Side-chain swaps in a minibinder against Bacillus RidA

The target is RidA, an enamine deaminase from Bacillus, and the binder is a 94-residue miniprotein.

Target sequence: MQKKFINPENMPATFGYSHIVEVNNAKRTIYISGQVAINTDGHIVGIGDLATQTRQVFENIKIALKTSELNFNDVVKLTFFLTDISQMAIVRDIRDQYINTNNPPASSALEVNKLIHDELLIEIEAIAVAN

Starting binder: QDLSLYTARVNYNDEGEPRYPLIYKGGELVAEHVIESRKLDEDGNLVLRANFLVYTDKDDKTKYVITRYKATLPADATNEEIIRVILARAAELQ

Here is the predicted structure of the unmutated complex.
Amino acid sequence: MQKKFINPENMPATFGYSHIVEVNNAKRTIYISGQVAINTDGHIVGIGDLATQTRQVFENIKIALKTSELNFNDVVKLTFFLTDISQMAIVRDIRDQYINTNNPPASSALEVNKLIHDELLIEIEAIAVAN
Amino acid sequence: QDLSLYTARVNYNDEGEPRYPLIYKGGELVAEHVIESRKLDEDGNLVLRANFLVYTDKDDKTKYVITRYKATLPADATNEEIIRVILARAAELQ
Repeated sequence: MQKKFINPENMPATFGYSHIVEVNNAKRTIYISGQVAINTDGHIVGIGDLATQTRQVFENIKIALKTSELNFNDVVKLTFFLTDISQMAIVRDIRDQYINTNNPPASSALEVNKLIHDELLIEIEAIAVAN
Repeated sequence: QDLSLYTARVNYNDEGEPRYPLIYKGGELVAEHVIESRKLDEDGNLVLRANFLVYTDKDDKTKYVITRYKATLPADATNEEIIRVILARAAELQ
């Protein structure tokens, strides 16, 4: 398997993501459903607290990756859904504690009116690849 | 540039690498910063390539510009020397 993280000079500057992640000859592709700030007991955590919710989301993704014997170095795409995009600095700060910032995934970030529950502030879905 | 007004928060990733993602002026978040690469050049100097996200409206954090930055440092530059270079650039962008 070969992974290339590419930011062409003739595209806009990026900030903590890659414009292109090219994957050749992956044996497994792992699709992780969007994770929200619900812990393993089924409780919403960090009500009104985006930082706490973002950490819980990344911890849920970490569990999903580990189940397939992967880690955040294997993630090639993240998609962020926030109820308030003006708070993205909080999300980037926490994201960079989990991802490989030398070879960051491709990413999208969007503002939405609501997530599946009123108290949820962020949802993140992920795609990973492996040999 | 009065660098004493500027501070940066240090984070560590799971691999223990320091990051300086948030840059403050007098307690106000004014920029974010990421290192894209750290490489030695042919002369053995450390070349940092980085991007800054610079907030252009203190009351609206959806207003910003992203700009590229390159710095050359001695190969043995410490984390303190690197943060000083980062803060100096952040101050120039204000």

The site on RidA joins a loop carrying Ala13, Thr14 and the aromatic Phe15 with a helix presenting Ala89 and the charged Arg92, Asp93 and Asp96. The binder meets it mainly with its strands. All structures and outcomes here are a computer model's predictions, and no binding was measured.

Each design is compared with the template, the best binder up to that point. Swaps are always in the binder, and target residues are marked as such.

What does Arg9→Lys + Glu17→Ala + Glu32→Gly do to the starting binder?

Result: Computed binding is about unchanged, and the template stays. Lys9 keeps arginine's salt bridge to target Asp93, and loop residue 17 had little contact to lose. Gly32 gives up a salt bridge to target Arg92 and packing against target Phe15 and Ala89. The contacts do not explain why that costs so little.

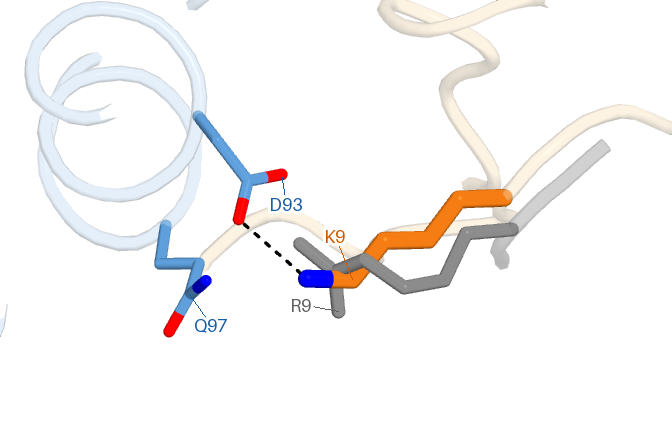
Arg9→Lys beside target Asp93 and Gln97, with the old side chain gray, the new one orange and target residues blue. These views use one predicted model apiece and draw its polar contacts as dashes; the text goes by what most predictions agree on, which may be fewer bonds.

How does Val34→Phe + Asn51→Ser + Ile66→Thr fare?

Result: It scores level with the template and is set aside. The larger Phe34 reaches beyond target Phe15 to target Gly16 and Arg92. Meanwhile, Ser51 loses the hydrogen bond to the backbone of target Thr14, and Thr66 no longer rests against target Ala13. Gains and losses may cancel.

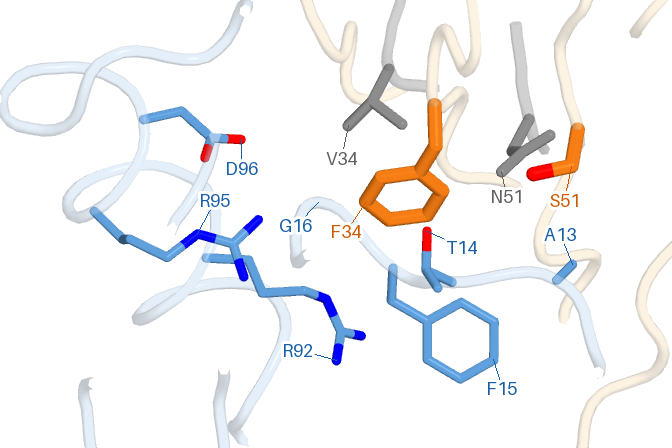
Val34→Phe + Asn51→Ser, with target residues including Thr14, Phe15, Gly16 and Arg92.

What follows from Glu32→Leu + Leu53→Val + Thr62→Gly?

Result: The design scores far below the template and is dropped. In the template, Glu32 and Leu53 both touch target Phe15, Glu32 pairs with target Arg92, and loop residue Thr62 meets target Ser86. The variant cannot be placed reliably, so its contacts are unknown and no single swap can be blamed.

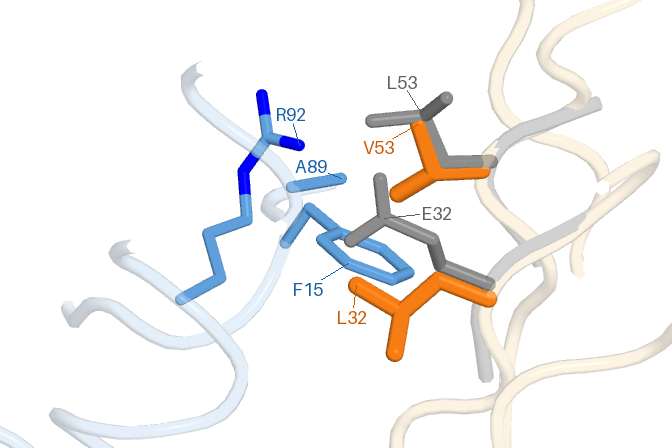
Glu32→Leu + Leu53→Val laid onto the template's pose, near target Phe15, Ala89 and Arg92.

What about Leu53→Glu alone?

Result: This swap is expected to reduce affinity sharply and is not kept. Leu53, on the fourth strand, lies against target Phe15, whereas the glutamate variant yields no trustworthy complex. A likely reason is that a carboxylate is costly to strip of water and a poor partner for a nonpolar ring.

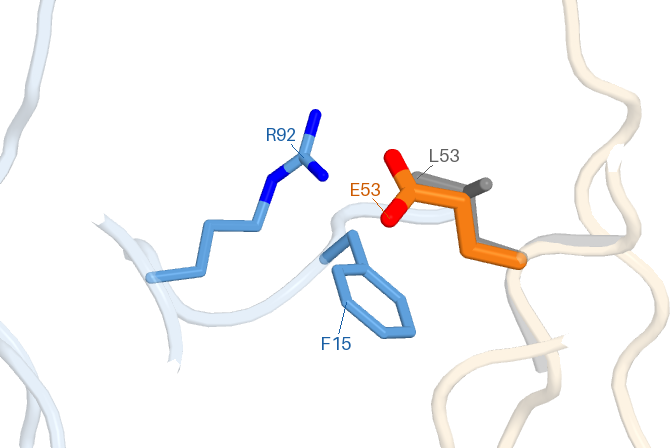
Leu53→Glu overlaid on the template's pose, with target Phe15 and Arg92.

How does His33→Thr + Val34→Ile, on the third strand, compare?

Result: It outperforms the template in silico and takes its place. Residue 33 only grazes target Phe15 before and after, while Ile34 keeps valine's contact with that ring and adds a carbon. Elsewhere, binder Tyr20 settles against target Phe15, Arg92 and Asp93, although Leu22 loosens from target Asp93 and Glu36 loses its hydrogen bond to target Thr14. Fuller enclosure of the ring may explain the gain, but neither swap can be credited alone.

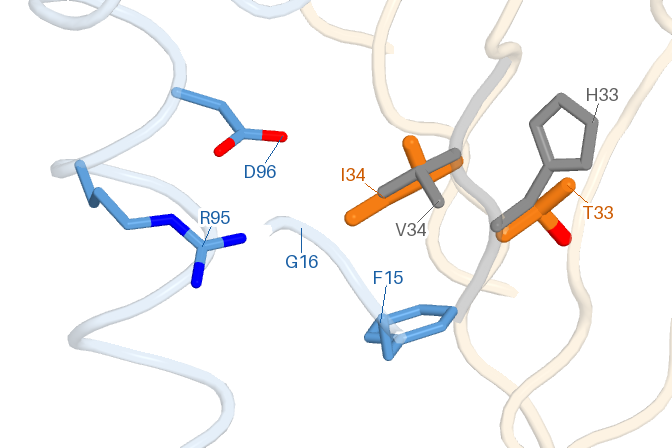
His33→Thr + Val34→Ile near target Phe15, Gly16, Arg95 and Asp96.

What happens with Leu22→Lys + Ile66→Thr?

Result: Computed binding goes down, so neither swap is kept. Residue 22 makes only glancing contact either way. Ile66, on the fifth strand, covers target Ala13 and Phe15, whereas threonine merely brushes the alanine, and binder Tyr20 also loses target Asp93. Lost nonpolar contact is a plausible cause, though Thr66 was tolerated in the earlier design, where it still reached target Phe15.

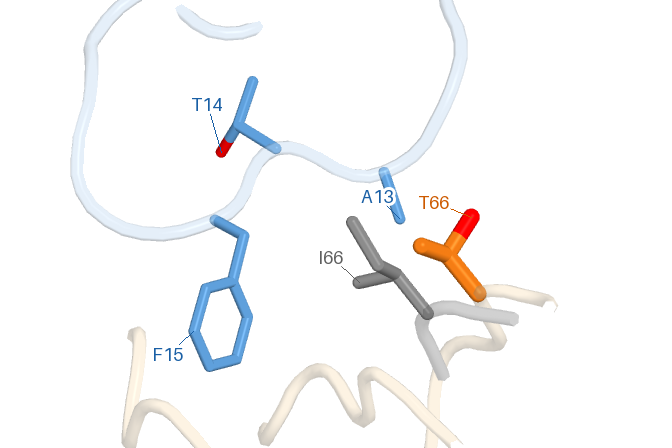
Ile66→Thr beside target Ala13, Thr14 and Phe15.

Where does Thr33→Ala + Ile34→Arg land?

Result: It ties with the template in silico and is not adopted. Residue 33 remains marginal to the interface. Arg34 still lies against target Phe15, reaches target Gly16 and forms a salt bridge with target Asp96. It also approaches target Arg95, whose like charge may offset the benefit.

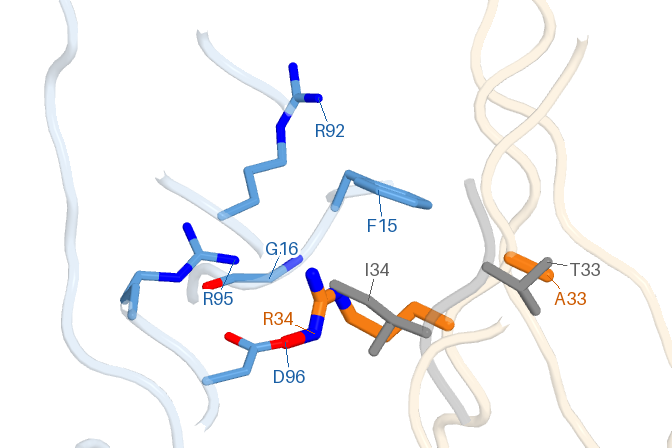
Thr33→Ala + Ile34→Arg, with target residues including Phe15, Arg95 and Asp96.

What is the effect of Pro21→Ser?

Result: The swap is expected to enhance affinity, and it joins the template. Neither residue makes a lasting contact with the target, so the contacts offer no explanation. Proline lacks a backbone amide hydrogen and often fits strands poorly, so serine may steady the second strand, which carries Tyr20 and Leu22.

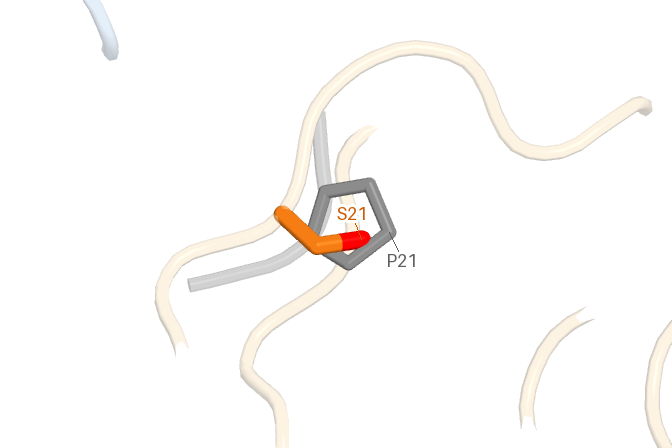
Pro21→Ser, with no target residue near enough to draw.

How does the binder respond to Leu53→Phe + Arg68→Phe?

Result: Computed binding falls steeply, and the template stands. Phe53 touches target Phe15 and Arg92, but binder Ile66 loses its contacts with target Ala13 and Phe15. Phe68 stays against target Ala13 yet cannot supply arginine's hydrogen bond to the backbone of target Met11. Crowding, the missing bond or both could be responsible.

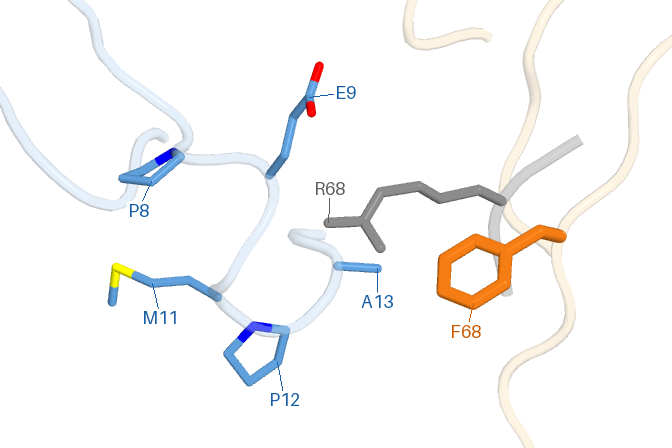
Arg68→Phe, with target residues including Met11, Pro12 and Ala13.

What does Arg9→Lys do by itself?

Result: It is expected neither to help nor to hurt, and Arg9 stays. Both side chains reach from the first strand to form a salt bridge with target Asp93, suggesting that either positive group serves.

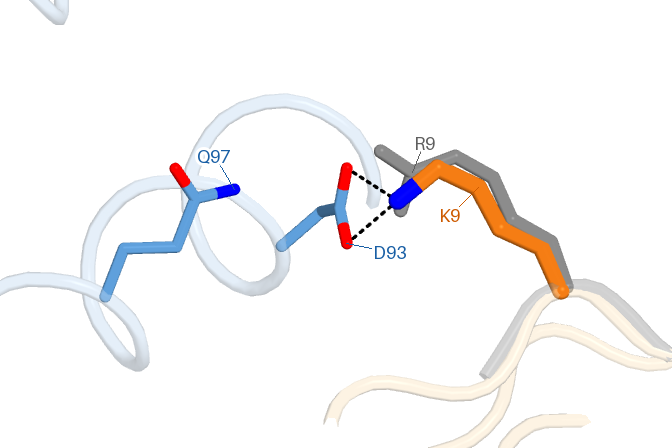
Arg9→Lys next to target Asp93 and Gln97.

And Ile34→Phe + Leu53→Ser?

Result: The pair underperforms in silico and is discarded. Both new residues touch target Phe15, and Phe34 adds target Gly16. However, binder Tyr20 and Glu32 lose contact with target Phe15, and Ile66 leaves target Ala13. A bulky ring at one position and a small polar group at the other probably reshape the pocket around the target's loop.

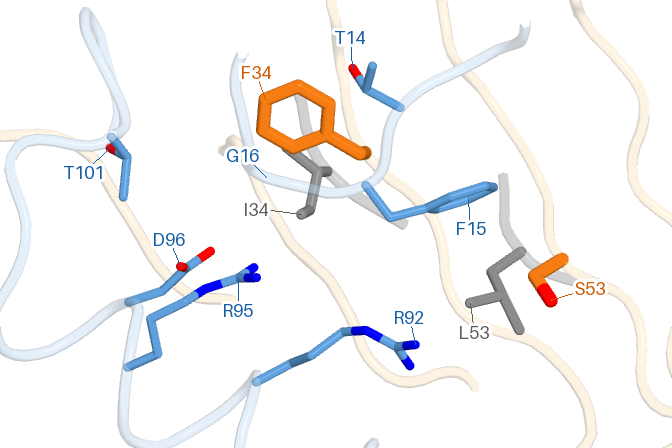
Ile34→Phe + Leu53→Ser, with target residues including Phe15, Gly16 and Arg92.

What comes of Lys25→Arg?

Result: Computed binding holds steady, and Lys25 is retained. This second-strand position keeps its charge and has no persistent target contact in either form. Binder Asn51 picks up a contact with target Phe15, without evident benefit.

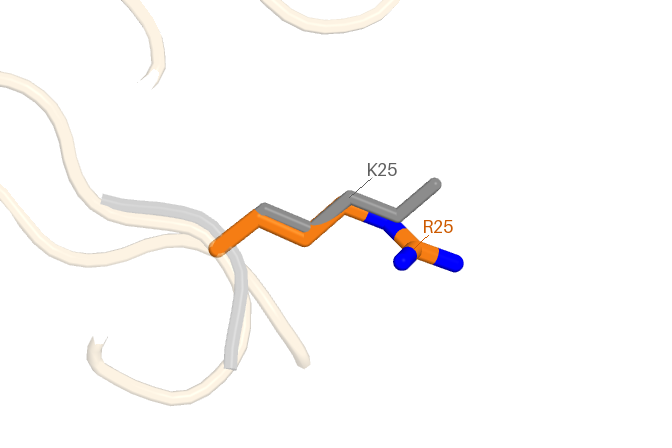
Lys25→Arg, with no target residue within drawing range.

How does Asp14→Glu perform?

Result: The design scores about the same as the template, which remains in place. The swap lengthens an acidic side chain in a binder loop, and neither version consistently engages the target.

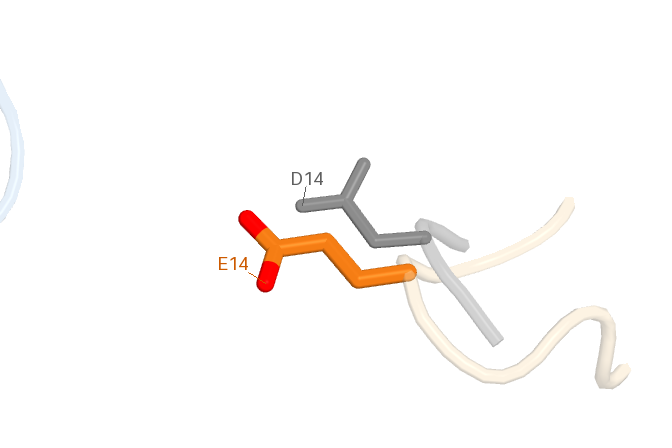
Asp14→Glu in the binder, with no target residue close enough to show.

What changes with Tyr20→Arg + Ile34→Pro?

Result: These swaps are expected to hurt greatly and are left behind. Arg20 gains a salt bridge to target Asp96, but gives up tyrosine's contact with target Phe15 and puts a positive charge beside target Arg92. Pro34 still touches target Phe15, though proline may distort the third strand. Their separate shares of the loss are unknown.

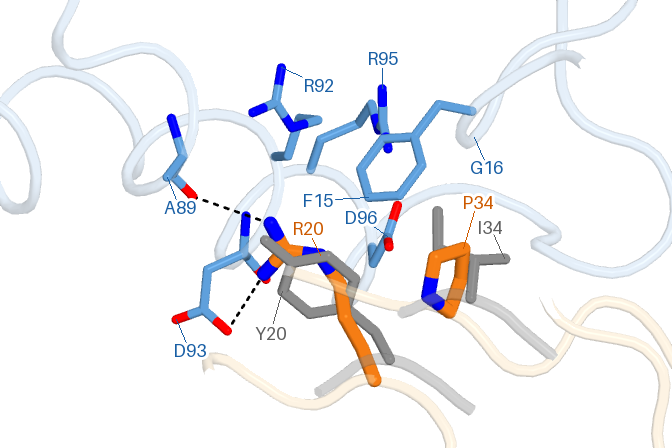
Tyr20→Arg + Ile34→Pro, with target residues including Phe15, Arg92, Asp93 and Asp96.

How does Glu32→Tyr + Thr33→Ile turn out?

Result: It scores far below the template and is rejected. No dependable bound arrangement emerges. Tyrosine removes the charge that pairs with target Arg92 and adds bulk near target Phe15 and Ala89. Since glycine was tolerated here in another combination, crowding seems likelier than charge loss alone, though Ile33 may contribute.

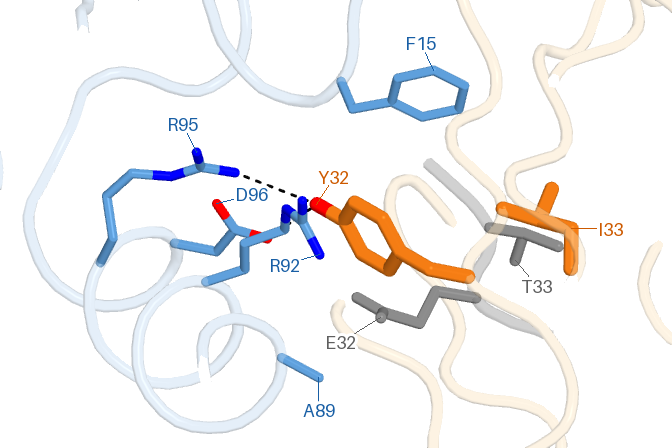
Glu32→Tyr + Thr33→Ile laid onto the template's pose, with target residues including Phe15, Ala89 and Arg92.

What does Arg19→Ala + Phe52→Ile + Leu53→Tyr bring?

Result: The design underperforms badly in silico and is not carried forward. Its position on the target is uncertain. Alanine cannot reproduce the side-chain hydrogen bonding of Arg19, which engages target Thr101, and tyrosine puts a large ring with a polar tip where Leu53 meets target Phe15. Phe52 hardly contacts the target, but replacing it could affect the fold. Any of the three may matter.

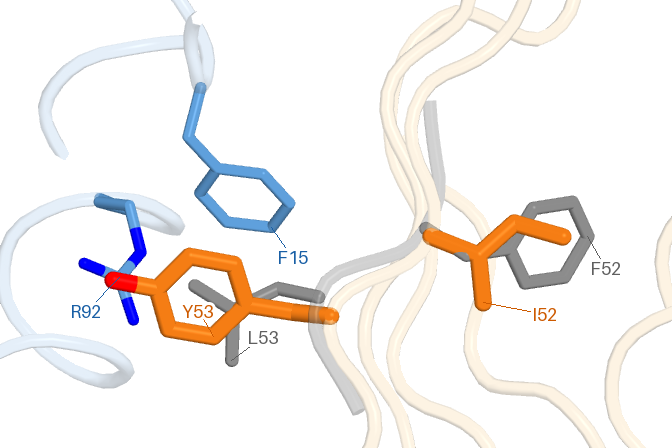
Phe52→Ile + Leu53→Tyr overlaid on the template's pose, beside target Phe15 and Arg92.

What happens with Asp14→Glu + Leu22→Phe + Glu36→Lys?

Result: Computed binding goes up, and this design becomes the template. Phe22 keeps leucine's contact with target Asp93 and extends along the helix to target Ala89. Lys36 hydrogen-bonds to target Thr14, which Glu36 only skimmed. Binder Arg19 gains a salt bridge to target Asp96 and Tyr55 a hydrogen bond to target Arg92, while Tyr20 loses target Asp93. Glu14 makes no stable contact and was neutral alone, so the gain probably comes from one or both of the other swaps.

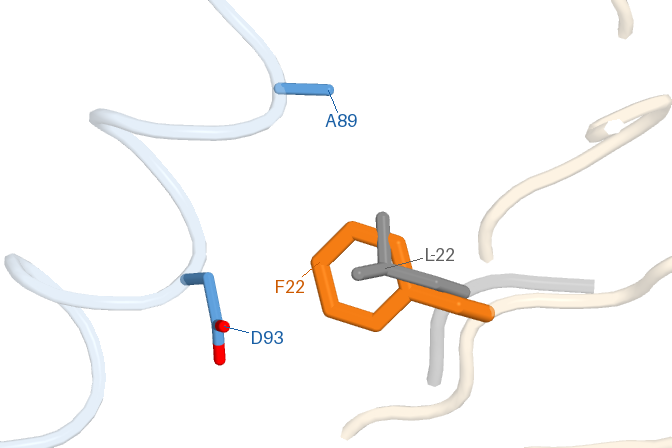
Leu22→Phe beside target Ala89 and Asp93.

That design is the best overall and scores far above the starting binder. It carries Asp14→Glu + Pro21→Ser + Leu22→Phe + His33→Thr + Val34→Ile + Glu36→Lys.

Final binder: QDLSLYTARVNYNEEGEPRYSFIYKGGELVAETIIKSRKLDEDGNLVLRANFLVYTDKDDKTKYVITRYKATLPADATNEEIIRVILARAAELQ

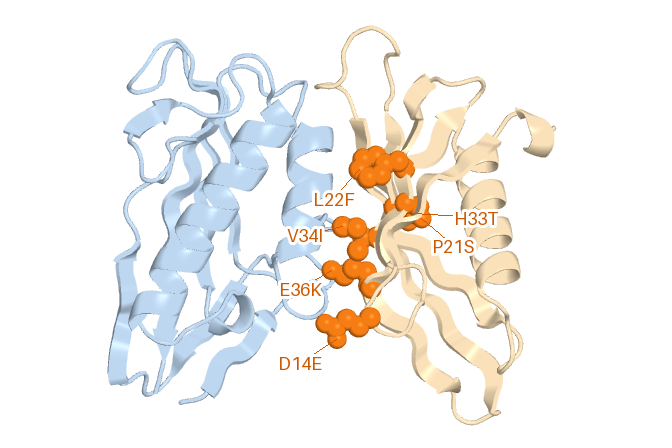
The whole final complex, with the target pale blue, the binder pale orange and side chains that differ from the start as orange spheres.

What does this target want from a binder?

The predictions favor a snug, largely nonpolar pocket for target Phe15, built from binder Tyr20, Glu32, Ile34, Leu53 and Ile66. Leucine at 53 has the clearest support: every design replacing it scores lower, although only glutamate was tested alone. Position 34 is more permissive, with isoleucine in the best design and phenylalanine or arginine tolerated in some combinations.

Along the target's helix, the predictions favor complementary charges: arginine or lysine at 9 for target Asp93, Arg19 for target Asp96, and Glu32, whose charge may be dispensable, for target Arg92. Phe22 adds a broad packing surface, and serine is preferred to proline beside it at 21. At the target's loop, hydrogen-bond donors at binder positions 36, 51 and 68 hold target Thr14 and the backbone of target Met11.

The predictions argue most directly against a negative charge at 53. With less certainty, because the swaps came in groups, they also disfavor smaller or aromatic residues at 53, leucine or tyrosine at 32, arginine at 20, proline at 34 and phenylalanine at 68.